# Mutating a nanobody against an SCP2 domain

The target was an SCP2 domain-containing protein from Chloroflexota, and the sequence used may be just one domain of it. The site was a largely hydrophobic surface formed by helices and a short neighbouring strand. The binder was a 124-residue nanobody.

Target sequence: MDELNVQTLMTLLPQVFLPEQARGIAAVINFDLAGDGGGEWTVTIRNQSCTAVAGKSVSPDLSLAAKAHDILEIFSGRLDPTRALLFGKLRMTGDMRLAMRLAELFDTHDPRLRQWKK

Starting nanobody: QVQLQESGGGLVQTGGSLRLSCKASGRYSDILLMAWSRQAPGKQREFVASIFLRSPSTYYSGSVKGRFTVSRDNAKETVYLQMNDLKPEDSAVYYCAALAIELSSGKLGLKAYWGRGTQVTVSS

Structure prediction before any mutation:
């Protein structure tokens, strides 16, 4: 089985994005991913669409920090975001209403996100 | 800030029951959810159950689902873990946790708070 990585995840985010769940959402989200295979990314949600590009925005609505491995576990559905927050594997700052809705915006059951083992 | 105190641990025989309590003090209205975890000697701390304080949502690990029930009493600022049909592998220190909204460096974030734990020992 091929391994999912952060680069592939960011390419897939627009494709697993759930537009109907994003009604009324406009958001700039920074990802700060530590460790092997990490990096800085900006995910933008606007007009019920999603883009992901390398680099951080200077003025995000929400900032997420995690190890690259842990964010991959979250998006593959192997790590619940609430458990990740409790155990310090995910940190969030900014718009907490947006943070609470973020998990609804992406289909973590999509087969393309499930192609790898931990 | 947020302080958590577990109680109700003890020694019980296989097949028995215990009820744990976790009293939260300080900023209860900022707490989104509370949770239980456990740690047996030589093992990593593992998730047991969680409950949202202002919705009906509850979550359980597979190892305890059907045997354990998490509940809350917001008026007493307390959550409970009812543990039924206890097994020796349930022996651990049980920790209460809370995930709360926190202002840090002028920005809102989420912060986890942990209690000191209560020992549960299940004998054969």
């Amino acid at each position: 089985m091929d391994e999912l990585n952060v680069q592939t995840l960011m390419t897939l985010l627009p494709q697993v994005f759930l537009p109907e769940q994003a009604r009324g959402i406009a958001a700039v989200i920074n990802f700060d991913l530590a460790g092997d295979g990490g990096g800085e990314w900006t995910v933008t949600i606007r007009n019920q669409s999603c883009t992901a590009v390398a680099g951080k925005s200077v003025s995000p609505d929400l900032s997420l920090a995690a190890k690259a491995h842990d964010i991959l576990e979250i998006f593959s559905g192997r790590l619940d975001p609430t458990r990740a927050l409790l155990f310090g594997k995910l940190r969030m700052t900014g718009d907490m209403r947006l943070a609470m809705r973020l998990a609804e915006l992406f289909d973590t059951h999509d087969p393309r996100l499930r192609q790898w083992k931990k | 800030q947020v302080q958590l105190q577990e109680s109700g641990g003890g020694l019980v025989q296989t097949g028995g029951s215990l009820r744990l309590s976790c009293k939260a003090s300080g900023r209860y209205s900022d707490i989104l959810l509370m949770a239980w975890s456990r740690q047996a000697p030589g093992k990593q701390r593992e998730f047991v159950a969680s409950i949202f304080l202002r919705s009906p949502s509850t979550y359980y690990s597979g190892s305890v689902k059907g045997r354990f029930t998490v509940s809350r009493d917001n008026a007493k600022e307390t959550v409970y873990l009812q543990m039924n049909d206890l097994k020796p592998e349930d022996s651990a220190v049980y920790y209460c946790a809370a995930l709360a909204i926190e202002l840090s460096s002028g920005k809102l974030g989420l912060k986890a708070y942990w209690g000191r734990g209560t020992q549960v020992t299940v004998s054969s």

Residues are numbered sequentially along each chain, with no antibody numbering scheme. Nothing was measured in a lab: all structures and effects on binding were a model's predictions.

At the start, the nanobody's CDR1 rested on target T82, L86 and M100, while its framework met target R83 and F87. CDR3 covered target L85, L86 and M96 and formed backbone hydrogen bonds with target M92 and G94. A script chose the mutations, and each mutant was built on and compared with the current lead, initially the starting nanobody.

1. With G109→D and A112→G, both in CDR3, computed binding went down sharply. Binder G109 had grazed target M92, T93 and M96, while A112 had rested on target L86. The mutant could not be placed reliably. A charge beside methionines, or a looser loop lacking alanine's methyl group, could have been responsible.

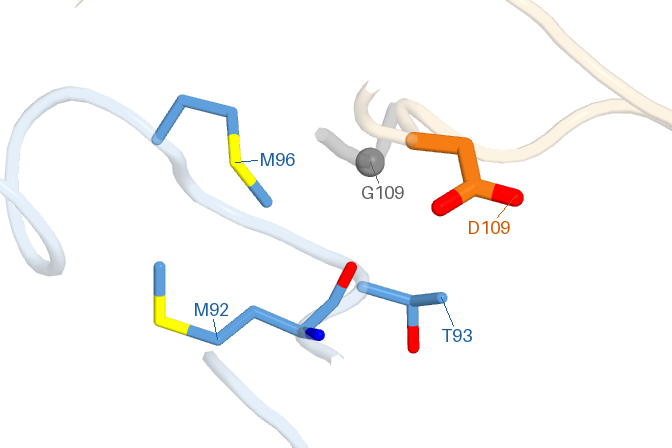
G109→D near target M92, T93 and M96, with the old side chain gray, the new one orange and target residues blue. Throughout, dashed lines are the polar contacts of just the one model drawn; only those that persist from model to model count as bonds in the text.

2. L32→F in CDR1 and I101→T in CDR3 left the score about level. The old side chains had lain against target M100 and M96, respectively, and neither replacement held a lasting contact. Binder L99 picked up target L86, which may have offset the losses. The mutations were not kept.

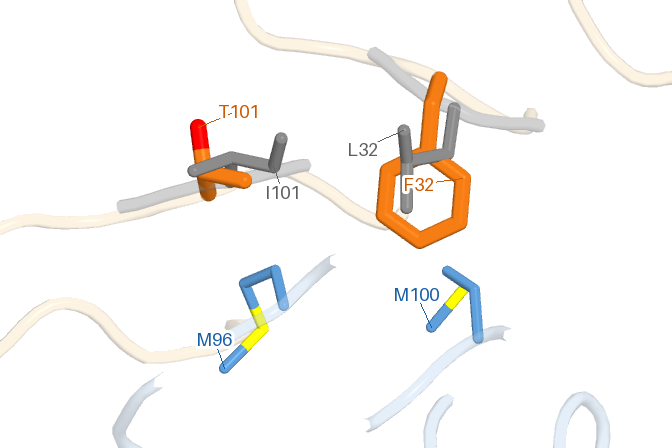
L32→F and I101→T with target M96 and M100.

3. A98→G in CDR3 made no real difference to computed binding and was set aside. Alanine and glycine both only brushed target L86, suggesting that this methyl group contributed little to the interface.

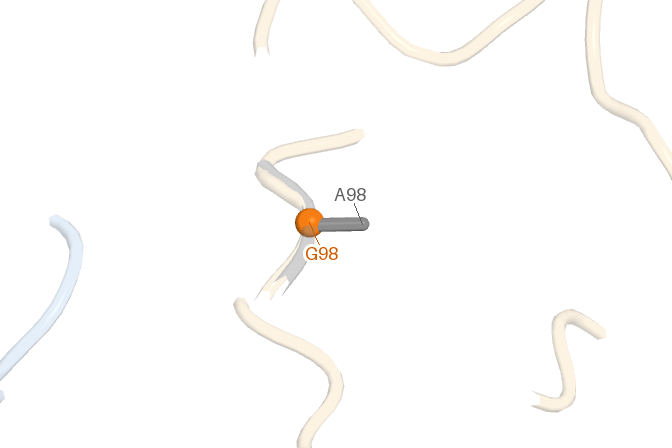
A98→G, with no target residue close enough to draw.

4. After L110→D in CDR3, the mutant scored much like the current lead, which stayed. Leucine had packed against target L85 and M96 and hydrogen-bonded to the backbone of M92. Aspartate, poorly suited to such oily neighbours, kept none of this. The nanobody shifted, losing other contacts including its bond to target G94, but binder L33 and F52 reached target L85, and F52 also met target M100. The new pose may have compensated.

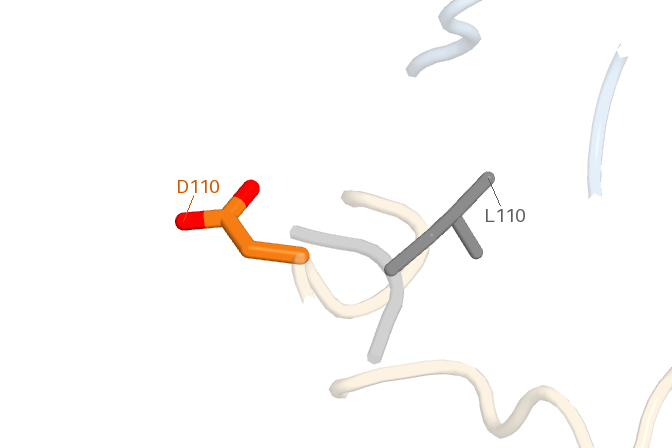
L110→D, with the old binder laid onto the new pose and no target residue near enough to draw.

5. L33→N, F52→R and G109→T, one in each CDR, left computed binding essentially unchanged and were not adopted. Binder N33 traded leucine's packing on target T82 and L86 for a hydrogen bond to T82. Binder R52 bonded to the backbone of target M100, and T109 settled against target T93. Despite further contacts elsewhere, the new polar groups perhaps only repaid the cost of leaving water.

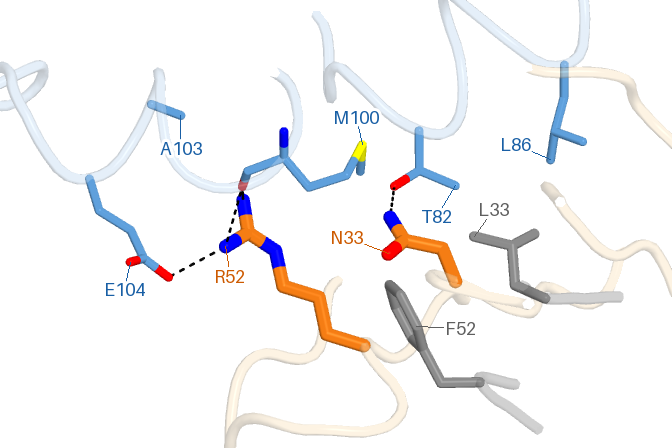
L33→N and F52→R with target T82, L86, M100, A103 and E104.

6. With I101→W, G109→W and A112→L, the modelled interface deteriorated severely. Binder I101 and A112 had sat against target M96 and L86, with G109 close to the target strand. No dependable pose emerged afterwards. All the replacements added bulk to CDR3, so crowding is plausible, though none can be blamed individually.

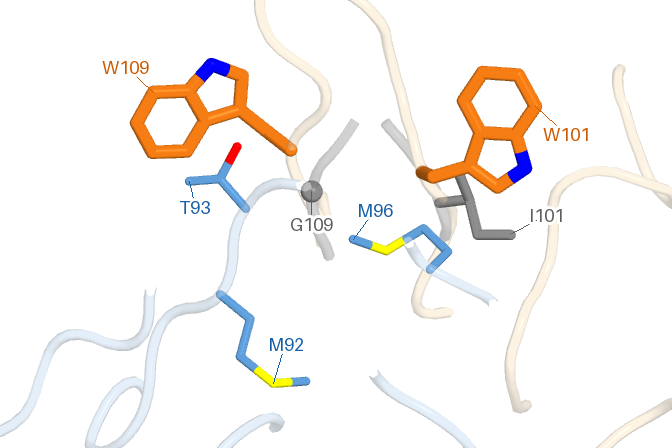
I101→W and G109→W with target M92, T93 and M96.

7. The mutant carrying L32→Y, L33→Y and L108→F was inferior by the score. The CDR1 leucines had covered target M100, T82 and L86, and binder L108 had leaned on target M96. Flat, rigid rings may have fitted these surfaces less well, but the new pose was too uncertain to tell.

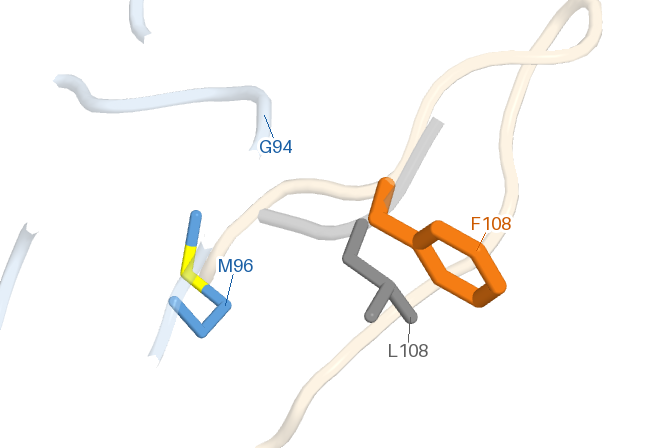
L108→F beside target G94 and M96.

8. F52→K, A97→F and L108→I sent computed binding far down. Binder F52 and A97 had only skimmed target T82 and L86, while L108 had engaged target G94 and M96. The mutant had no trustworthy placement. A large ring at the base of CDR3 might have disturbed the loop, although the new charge or altered branching could also have mattered.

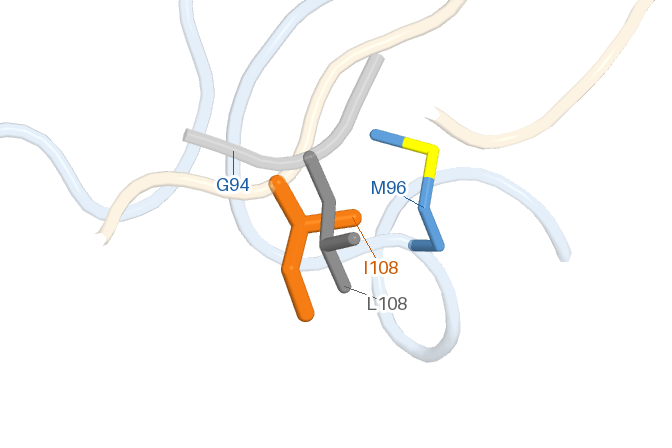
L108→I beside target G94 and M96.

9. D30→S in CDR1 was superior by the score and became the current lead. Neither residue made lasting contact with the target. Elsewhere, binder W114 gained a hydrogen bond to the backbone of target L86, and binder F47 let go of target F87. The benefit belonged to this single mutation but was presumably indirect, perhaps through loop shape or the removal of a negative charge.

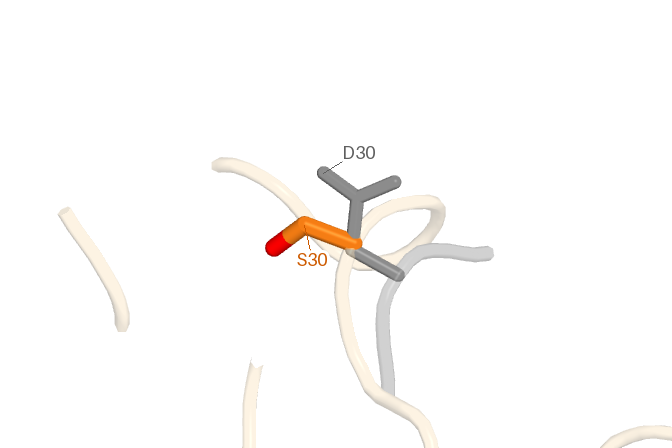
D30→S, with no target residue close enough to draw.

10. With F52→W, L108→N and G109→V, the modelled interface improved, and all three were carried forward. Binder W52 reached target M100, where phenylalanine had lacked a stable partner. Binder V109 and K107 both packed against target T93. Binder N108 preserved the contact with target M96 and the bond to G94, which uses only backbone atoms. Broader packing is a reasonable explanation, though the mutations were not tested separately.

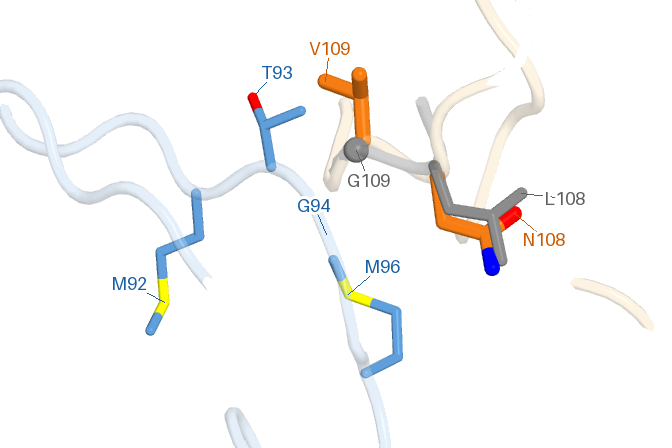
L108→N and G109→V with target M92, T93, G94 and M96.

11. L103→R in CDR3 barely moved the score, so the current lead stayed. Neither side chain engaged the target consistently, and the new charge probably sat harmlessly in solvent.

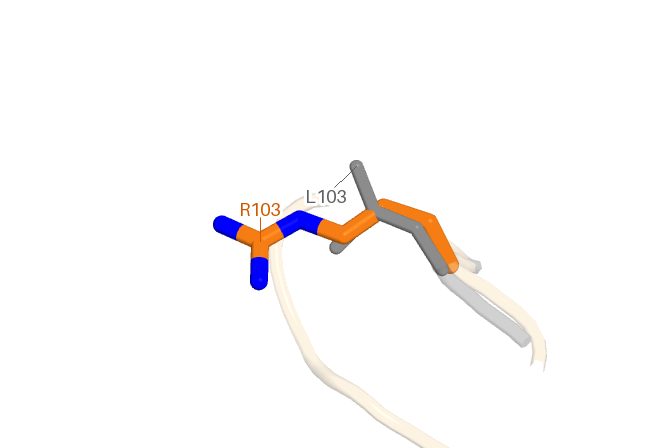
L103→R, with no target residue near enough to show.

12. Combining L33→T, A35→S and L99→F gave a mutant far inferior by the score. Binder L33 had packed against target T82 and L99 against target L85, with A35 just reaching target L86. The new arrangement could not be established. A more polar CDR1 and a bulkier CDR3 may both have matched this helical patch poorly.

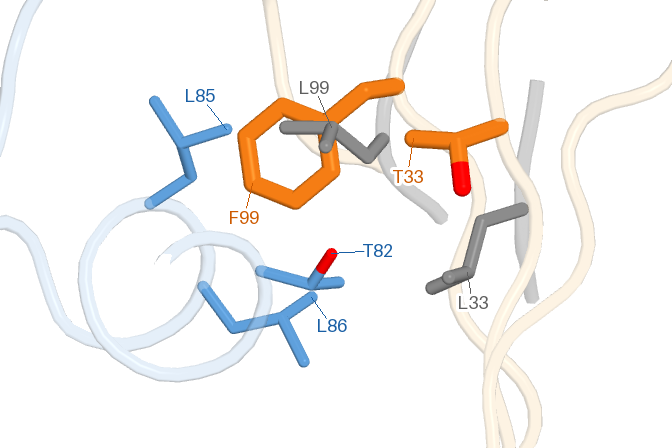
L33→T and L99→F with target T82, L85 and L86.

13. Under L33→G and L110→F, computed binding went down steeply. Glycine gave up the contact with target T82. Binder F110 still touched target L85, M92 and M96 but lost the backbone bond to M92. Binder R45, K107 and W114 also lost interactions, while S50 and Y59 gained some. The ring may have pried the backbones apart, though the missing CDR1 side chain could have mattered as much.

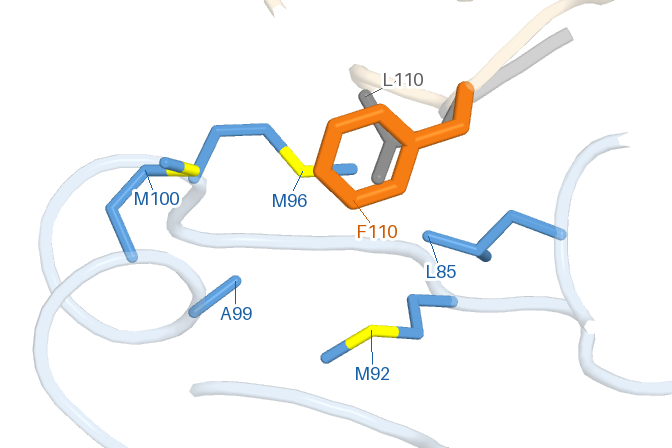
L110→F among target L85, M92, M96, A99 and M100.

14. With Y59→V in CDR2 and S104→E in CDR3, computed binding went up, making this mutant the current lead. Binder V59 lightly brushed target R83, whereas tyrosine had made no consistent contact. Binder position 104 had no regular partner before or after. These contacts do not explain the gain.

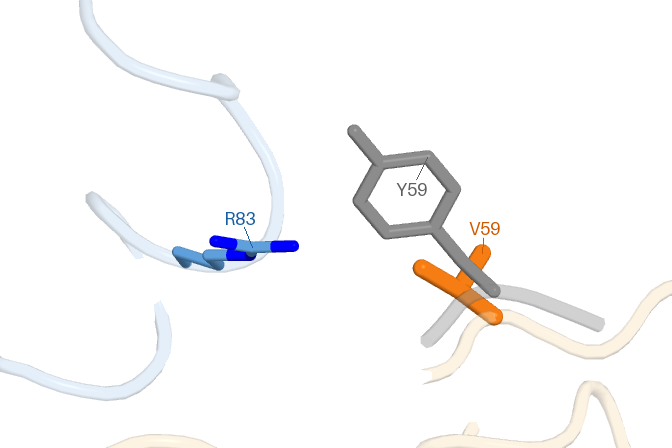
Y59→V near target R83.

15. A35→M and I101→T proved inferior by the score. Binder M35 packed against target L86 and F87, where alanine had only grazed L86, and binder L99 also gained that leucine. Binder T101 still met target M96. More contact was therefore no guarantee of a better prediction: methionine may have been cramped, or threonine a poorer partner for M96 in this lead.

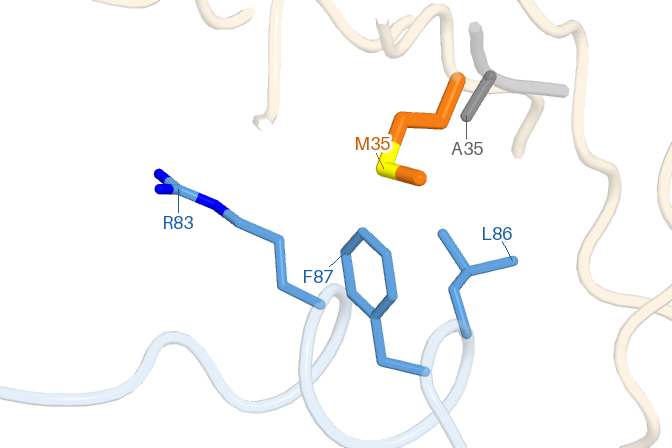
A35→M with target R83, L86 and F87.

16. When L32→R was paired with I101→T, the modelled interface deteriorated. Their packing against target M100 and M96, respectively, faded to glancing contact, and binder L110 stopped packing against target M92, although L99 gained target L86. Charged and polar side chains probably covered the methionines poorly. Yet I101→T had been tolerated in mutant 2, so its effect may depend on context.

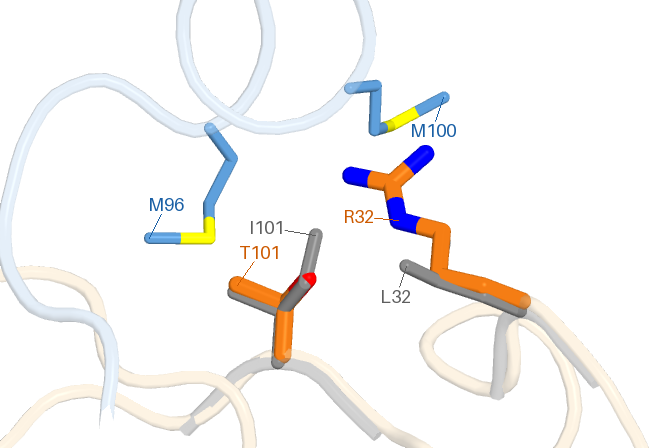
L32→R and I101→T with target M96 and M100.

17. I101→L and V109→I brought computed binding down. Both positions kept their partners, target M96 and T93, and binder L99 again gained target L86. However, binder L32 left target M100, and L110 lost both its packing and its backbone bond with target M92. Even conservative changes in shape seemed able to nudge CDR3 off the strand.

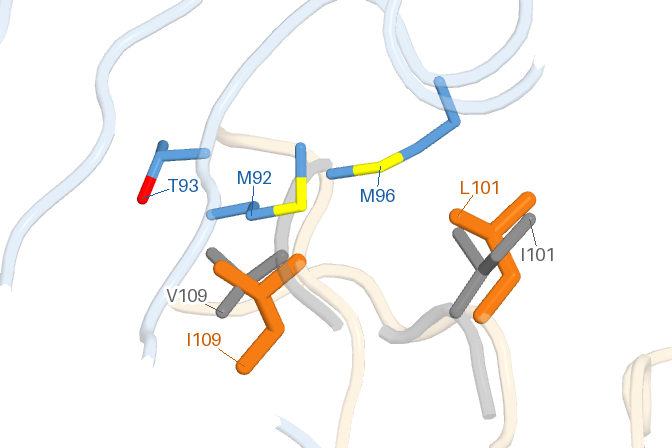
I101→L and V109→I with target M92, T93 and M96.

18. L53→T, P56→G and V59→Y, all in CDR2, scored on a par with the current lead and were not kept. Binder positions 53 and 56 had no persistent contact in either form, and restoring tyrosine removed the faint touch on target R83. This cast doubt on valine as the source of the gain in mutant 14, though the accompanying mutations could have masked its effect.

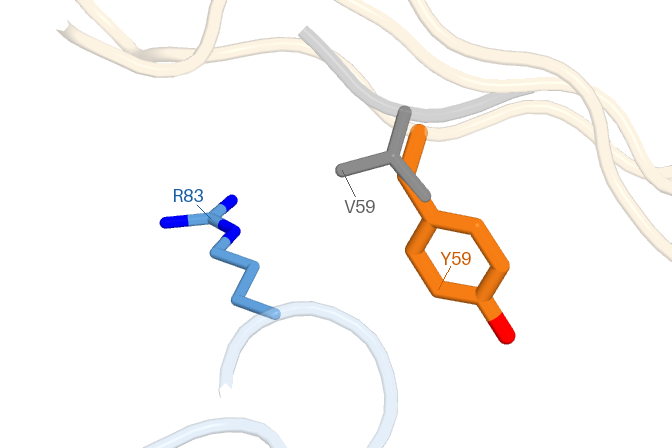
V59→Y near target R83.

The best design was mutant 14, which carried D30→S, F52→W, Y59→V, S104→E, L108→N and G109→V. It was far superior to the starting nanobody by the score, and its interface was predicted with confidence.

Final nanobody: QVQLQESGGGLVQTGGSLRLSCKASGRYSSILLMAWSRQAPGKQREFVASIWLRSPSTVYSGSVKGRFTVSRDNAKETVYLQMNDLKPEDSAVYYCAALAIELESGKNVLKAYWGRGTQVTVSS

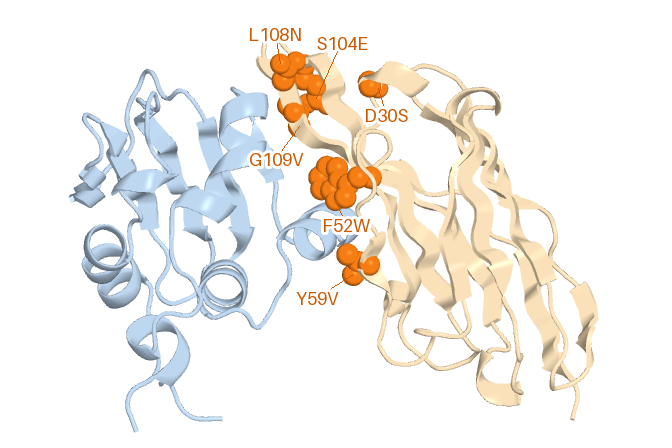
The final complex, with the target pale blue, the binder pale orange and side chains that differ from the start as orange spheres.

Against this target, the predictions favored a CDR3 running along the strand, with binder positions 108 and 110 making backbone hydrogen bonds to target G94 and M92. Leucine or asparagine served at 108. Valine at 109 covered target T93, and leucine at 110 fitted against target L85, M92 and M96, although aspartate there was tolerated in a shifted pose.

Around that segment, they favored moderately sized hydrophobic side chains: binder L33 and L99 on target T82, L85 and L86, and binder L32 and I101 on target M100 and M96. Binder W52 added cover for M100, the small A112 sat on target L86, and framework R45, F47 and W114 held the patch around target R83 and F87. Away from direct contact, serine was preferred to aspartate at binder position 30.

The predictions argued against adding bulk at binder positions 35, 97, 99, 110 and 112, removing the side chain at 33 or 112, and placing aspartate or tryptophan at 109. Those warnings all came from combined mutations, so each is tentative. Overall, the favored design extended its nonpolar packing while keeping the backbone bonds intact.